# Substitutions in an antibody Fv designed against a HAD hydrolase family protein

The target was a HAD hydrolase family protein from a Bdellovibrionales bacterium.

Target sequence: MLEKSLHSVIRGLELVVFDFDGVFTTNQVIVDENGMEAVICNRSDGLAFRLLKAEKLPAMILSTEVNPVVQARARKLKLECVSGCPDKGRLLRQLSEEKGIELGKMAFVGNDANDLEALEIVGVGVAVGDAYPEAKAAAKWVLNARGGRGAIRELCETVFRVRRNLKGNESPWLSPDVRKTYASS

Starting Fv, numbered sequentially along each chain: VH: QVQLQESGPGLVKPSETLSLTCTVSGYSINDDDDLGWIRQPPGKGLEWIGSISFGLFTSYNPSLKTRVTISVDTSKNQFSLKLSSVTAADTAVYYCARVLDEDDDDPTDYPTGFDIWGQGTMVTVSS VL: QSALTQPPSASGSPGQSVTISCTGTSSDIGGYASISWYQQHPGKAPKLMIYEVSNRASGVPDRFSGSKSGNTASLTVSGLQAEDEADYYCSSYLIFGRYVFGGGTKLTVL

All structures and outcomes were computational predictions, untested by experiment.

## Trial 1: heavy D34N+D105S+P111L

Heavy Pro111, in CDR-H3, rested against target Arg75, while heavy Asp34 and Asp105 had no stable target contact. Predicted affinity rose, and the variant became the running best. None of the new residues steadily touched the target, so their contacts did not explain the gain.

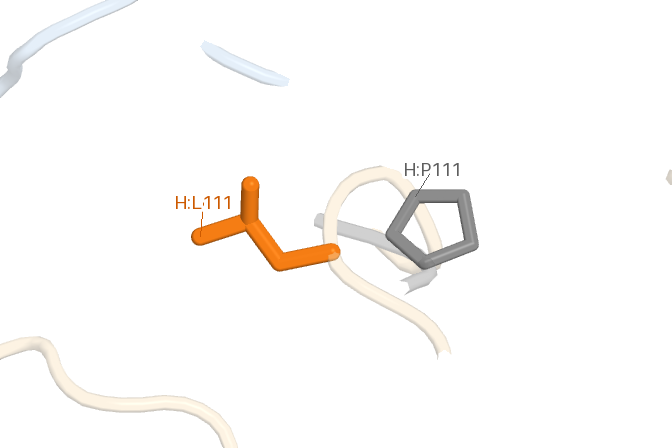
Heavy P111L, with the old side chain (gray) overlaid on the new (orange); target residues, blue elsewhere, were too distant to draw. Only one of the repeated predictions is pictured each time, with dashes for its possible hydrogen bonds; a bond that most other predictions lack is treated as absent in the text.

## Trial 2: heavy T108S + light G31L+I95A

Heavy Thr108 grazed target Pro68, light Ile95 lay against target Val82, and light Gly31 had no steady partner. The variant scored far below the running best and was discarded. It could not be placed confidently on the target. Lost hydrophobic packing at Val82 or replacement of the flexible glycine may have contributed.

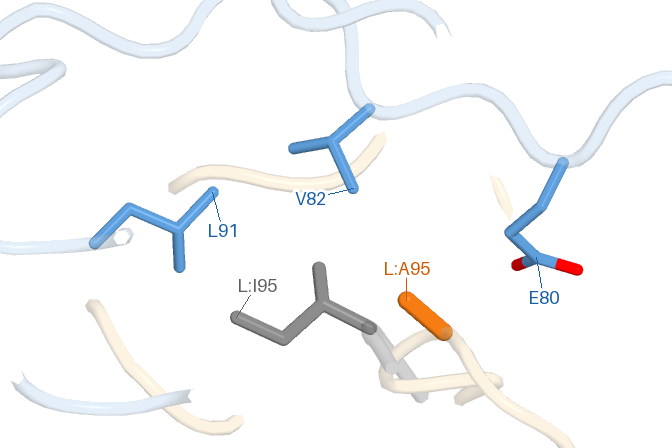
Light I95A with target Glu80, Val82 and Leu91.

## Trial 3: heavy D32I+F54L + light Y93F

Heavy Asp32 touched target Lys78, and light Tyr93 hydrogen-bonded to target Glu80. Heavy Phe54 covered target Lys78, Leu79 and Glu80, its backbone bonding to Lys53. Predicted affinity fell sharply, and the set was dropped. No reliable pose emerged. Removing an acid, an aromatic ring and a bonding hydroxyl together probably left this target loop poorly matched.

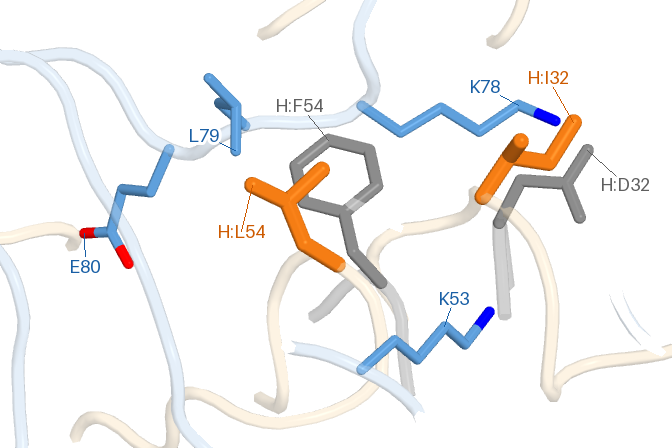
Heavy D32I+F54L with target Lys53, Lys78, Leu79 and Glu80.

## Trial 4: heavy F54L+S59D+D104N

Heavy Phe54, on the target's Lys78–Glu80 loop, was replaced along with heavy Ser59, which hydrogen-bonded to target Lys99, and heavy Asp104, which brushed target Arg75. Predicted binding was reduced, and the running best stood. The pose was too uncertain to assign contacts. Both variants containing F54L had lost ground, suggesting, without isolating the effect, that a broad ring suited this loop better than leucine.

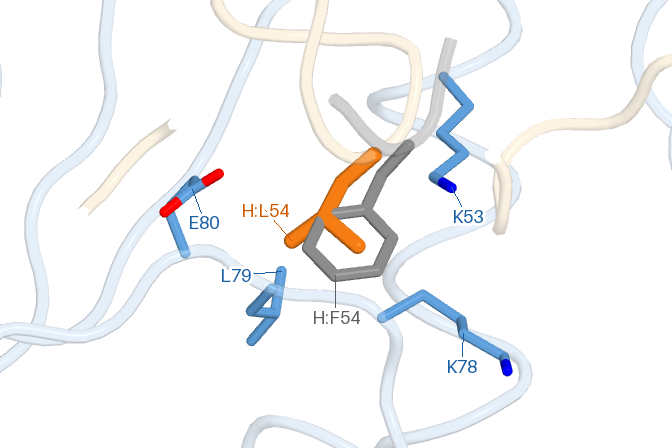
Heavy F54L, overlaid on the earlier pose, with target Lys53, Lys78, Leu79 and Glu80.

## Trial 5: heavy T108S + light Y93R

Heavy Thr108 lightly touched target Pro68, and light Tyr93 hydrogen-bonded to target Glu80. Predicted affinity was higher, and both substitutions were carried forward. Light Arg93 formed a salt bridge with Glu80, while heavy Ser108 grazed target Arg75. Giving the carboxylate a positive partner was the likelier benefit, although neither substitution was tested alone.

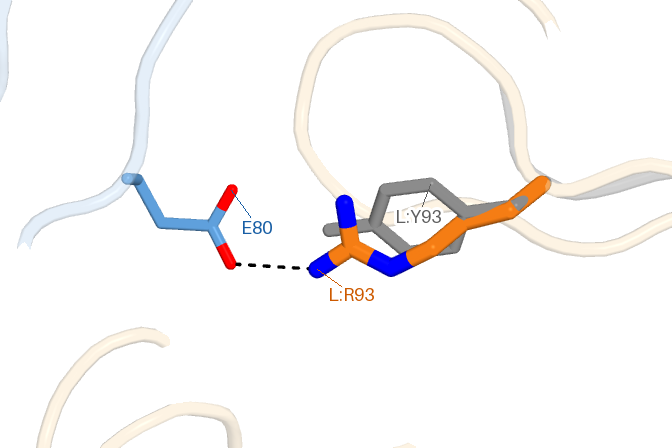
Light Y93R with target Glu80.

## Trial 6: heavy F57G + light F96D

Heavy Phe57 packed against target Leu15, Met60, Glu80 and Lys99. Light Phe96 sat among target Met60, Val82, Gln94, Leu95 and Glu98, with a backbone hydrogen bond to Lys99. Predicted binding was greatly reduced, and the pair was rejected. No dependable complex was modelled. Glycine offered no side chain and aspartate put charge near nonpolar residues, presumably dismantling the packing around Met60.

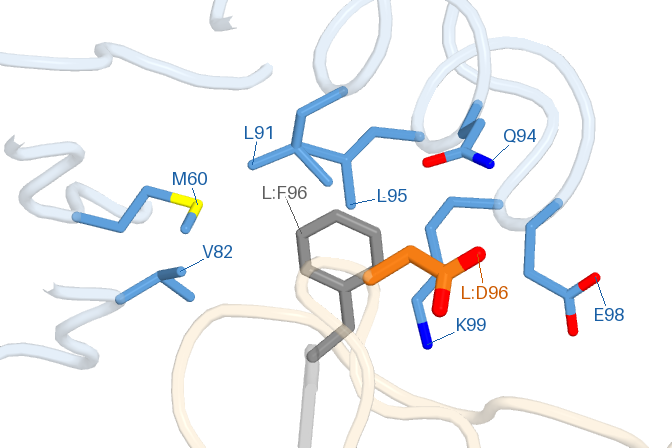
Light F96D with target Met60, Val82, Leu91, Leu95 and neighbours.

## Trial 7: heavy D32G + light F96R+R98W

Heavy Asp32 now formed salt bridges with target Arg50 and Lys53. Light Phe96 occupied the target's Met60 patch, and light Arg98 paired with target Glu98. Predicted affinity was far lower, so nothing was kept. The Fv had no trustworthy placement, plausibly because two charge-paired residues were lost while another charge entered a hydrophobic site.

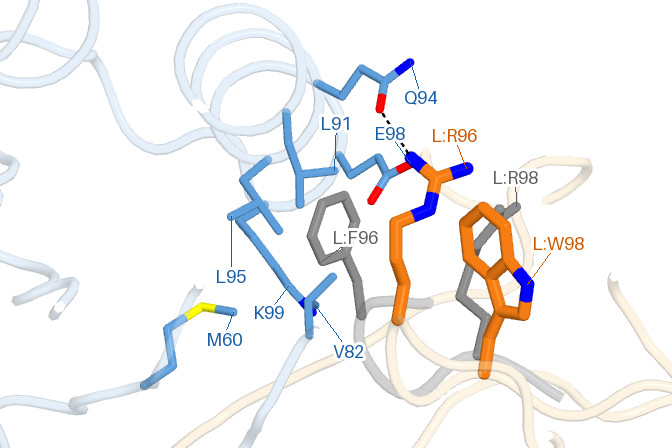
Light F96R+R98W with target Met60, Val82, Leu95, Glu98 and neighbours.

## Trial 8: heavy D32E+D101E + light F96P

Heavy Asp32 bridged target Arg50 and Lys53, heavy Asp101 had no steady partner, and light Phe96 covered the Met60 patch. This variant scored far below the running best and was set aside. Its pose remained unresolved. Since both acids kept their charge, the likeliest cause was proline, which removed the aromatic ring and constrained the backbone.

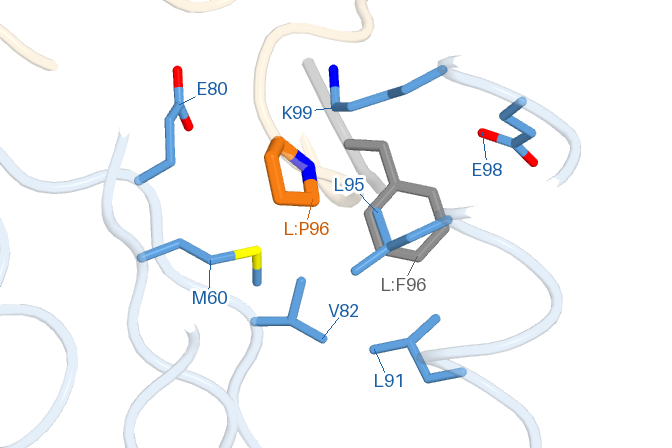
Light F96P with target Met60, Val82, Leu95, Lys99 and neighbours.

## Trial 9: heavy T58E+Y110Q + light Y32R

Heavy Thr58 bonded through its backbone to target Lys99, heavy Tyr110 leaned on target Arg75, and light Tyr32 touched target Ser83. Predicted binding improved, giving a new running best. Heavy Glu58 and Gln110 kept their predecessors' contacts, whereas light Arg32 made no lasting one. Elsewhere, heavy Asp101 gained a salt bridge to target Lys78, and heavy Ser53 lost its hydrogen bond to target Glu80. The benefit may therefore have been indirect, arising from a shift in the loops.

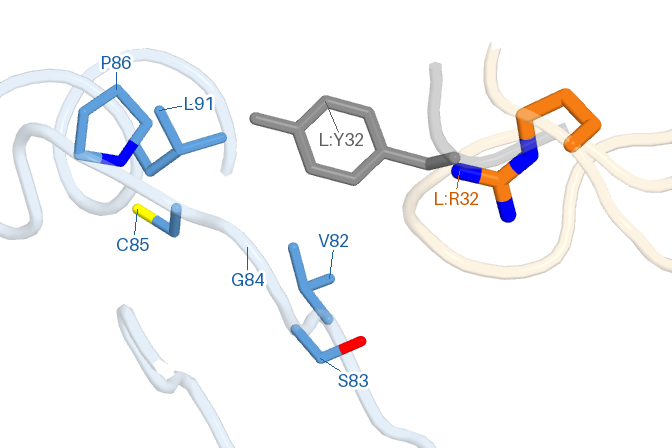
Light Y32R with target Val82 to Pro86 and Leu91.

## Trial 10: heavy F57L + light G31L

Heavy Phe57 contacted target Leu15, Met60, Glu80 and Lys99, while light Gly31 had no stable contact. Predicted affinity fell, and neither substitution was retained. Heavy Leu57 reached only target Pro58 and Glu80, light Leu31 gained no partner, and light Phe96 lost Met60. Thinner packing or the glycine replacement could have been responsible.

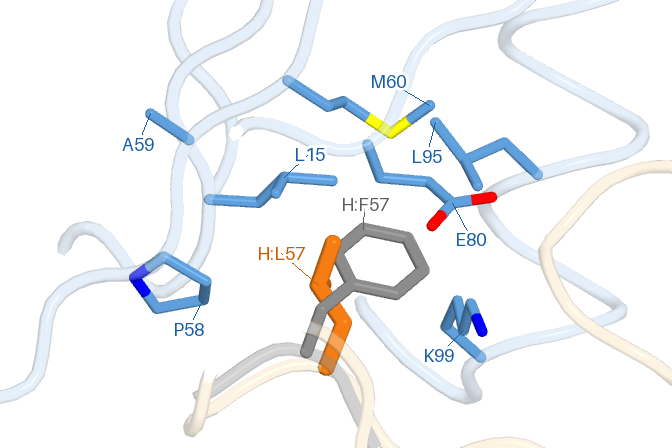
Heavy F57L with target Leu15, Pro58, Met60, Glu80 and neighbours.

## Trial 11: heavy N30S+V99L + light G31L

Heavy Asn30, heavy Val99 and light Gly31 all lacked persistent target contacts. The variant scored below the running best and was dropped. The replacements made none either, leaving the decline unexplained by contacts; altered loop conformation was one possibility.

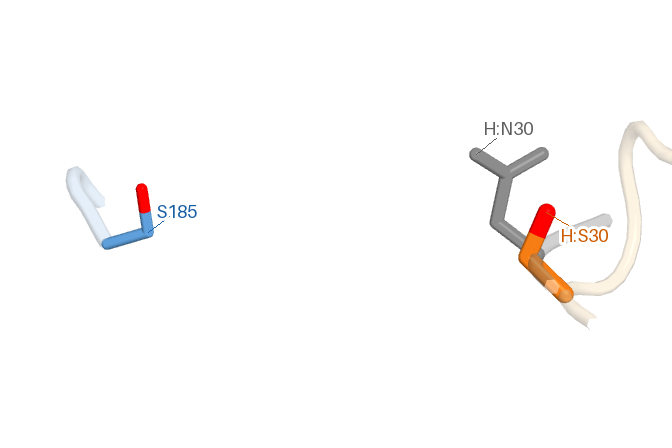
Heavy N30S with target Ser185.

## Trial 12: heavy G113A + light G31L+I95A

Light Ile95 rested on target Val82, and neither glycine steadily touched the target. Predicted affinity was lower, leaving the running best in place. No new residue made a stable contact. Heavy Asp101 also lost target Lys78, light Phe96 lost target Met60, and light Gly97 lost its backbone bond to target Glu80. Shortening Ile95 may have unsettled its CDR-L3 neighbours, though the glycine replacements could also have mattered.

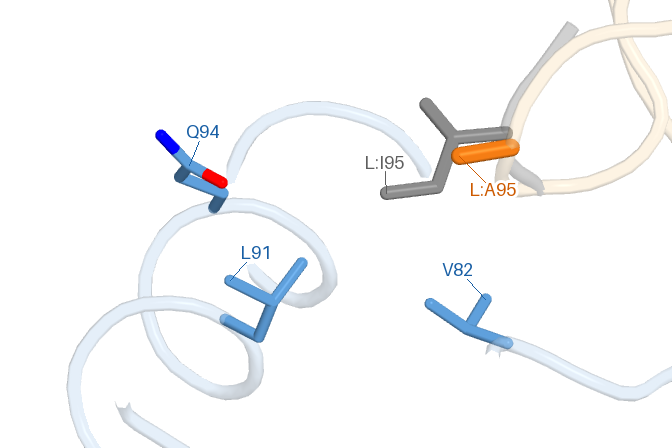
Light I95A with target Val82, Leu91 and Gln94.

## Trial 13: heavy F57L+Q110S + light N55K

Heavy Phe57 lay on the target's Met60 patch, heavy Gln110 touched target Arg75, and light Asn55 had no steady partner. Predicted binding was essentially unchanged, and the set was not adopted.

Heavy Leu57 again reached only target Pro58 and Glu80, and heavy Asp101, light Phe96 and light Gly97 lost the same contacts as in trial 12. However, heavy Ser110 hydrogen-bonded to target Gln71, Glu80 and Cys81, heavy Ser53 regained Glu80, and heavy Glu102 paired with Arg75. These polar gains may have offset the losses.

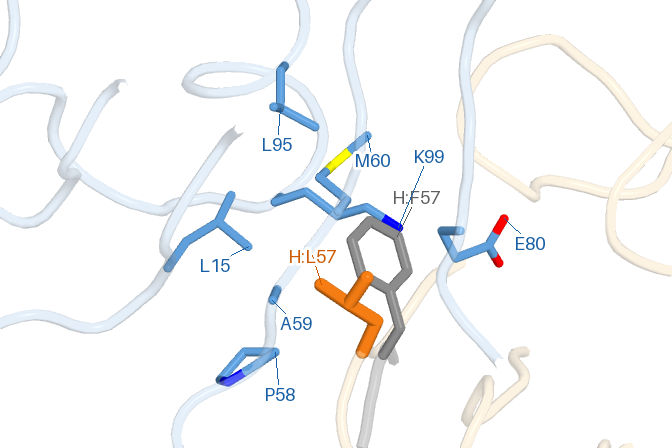
Heavy F57L with target Leu15, Pro58, Met60, Glu80 and neighbours.

## Trial 14: heavy D109P+Q110Y

Heavy Asp109 made a backbone hydrogen bond to target Arg75, against which heavy Gln110 packed. The variant scored about level with the running best, which was retained. Heavy Pro109 preserved the bond, and heavy Tyr110 just brushed Arg75. A contact made through the backbone probably depended little on the side chain.

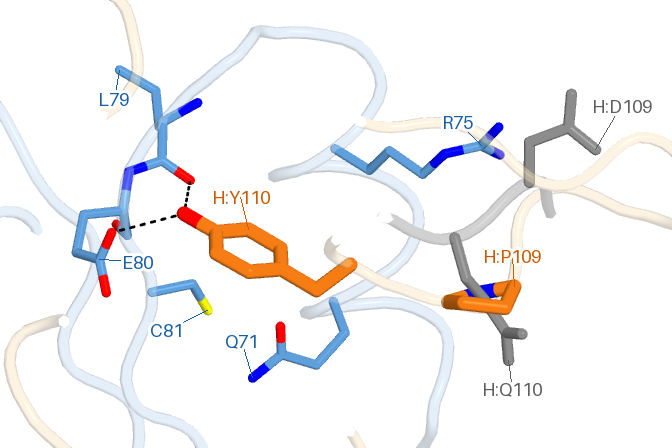
Heavy D109P+Q110Y with target Gln71, Arg75 and Leu79 to Cys81.

## Trial 15: heavy Q110S+T112D + light G31L

Heavy Gln110 lay against target Arg75, whereas heavy Thr112 and light Gly31 had no lasting contacts. Predicted binding was reduced, and the variant was discarded. None of the replacements steadily engaged the target, so the serine's bonds in trial 13 apparently depended on context. Every variant carrying light G31L had scored lower, hinting that CDR-L1 favored glycine there, although this was never tested alone.

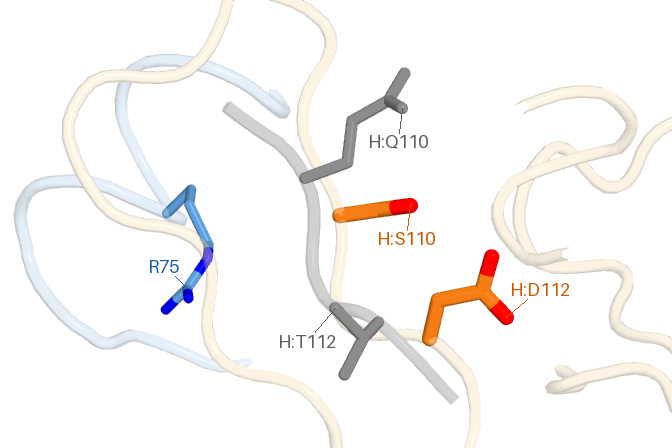
Heavy Q110S+T112D with target Arg75.

## Heavy D34N+T58E+D105S+T108S+Y110Q+P111L + light Y32R+Y93R

The overall best design combined trials 1, 5 and 9. Its predicted affinity was far higher than that of the starting Fv, and its interface was modelled with moderate confidence.

Final Fv: VH: QVQLQESGPGLVKPSETLSLTCTVSGYSINDDDNLGWIRQPPGKGLEWIGSISFGLFESYNPSLKTRVTISVDTSKNQFSLKLSSVTAADTAVYYCARVLDEDDSDPSDQLTGFDIWGQGTMVTVSS VL: QSALTQPPSASGSPGQSVTISCTGTSSDIGGRASISWYQQHPGKAPKLMIYEVSNRASGVPDRFSGSKSGNTASLTVSGLQAEDEADYYCSSRLIFGRYVFGGGTKLTVL

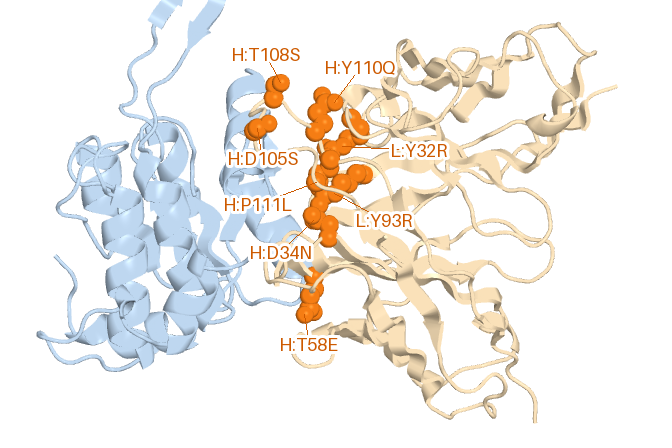
The final complex, with the target pale blue, the Fv pale orange and substituted side chains as orange spheres.

The predictions favored aromatic rings at heavy 57 and light 96 on the hydrophobic patch around target Met60, light Ile95 against target Val82, and another ring at heavy 54 over target Lys78–Glu80. Around these they favored complementary charges: arginines at light 93 and 98 for target Glu80 and Glu98, and aspartates at heavy 31, 32 and 101 for target Arg50, Lys53 and Lys78. Heavy 58 and 109, which bonded through their backbones, tolerated substitution, as did heavy 110 in some settings.

Because substitutions always came in groups, these preferences remained inferences. On that basis, the predictions argued against charge or proline at light 96, leucine at light 31, and smaller side chains at the hydrophobic positions without compensating contacts.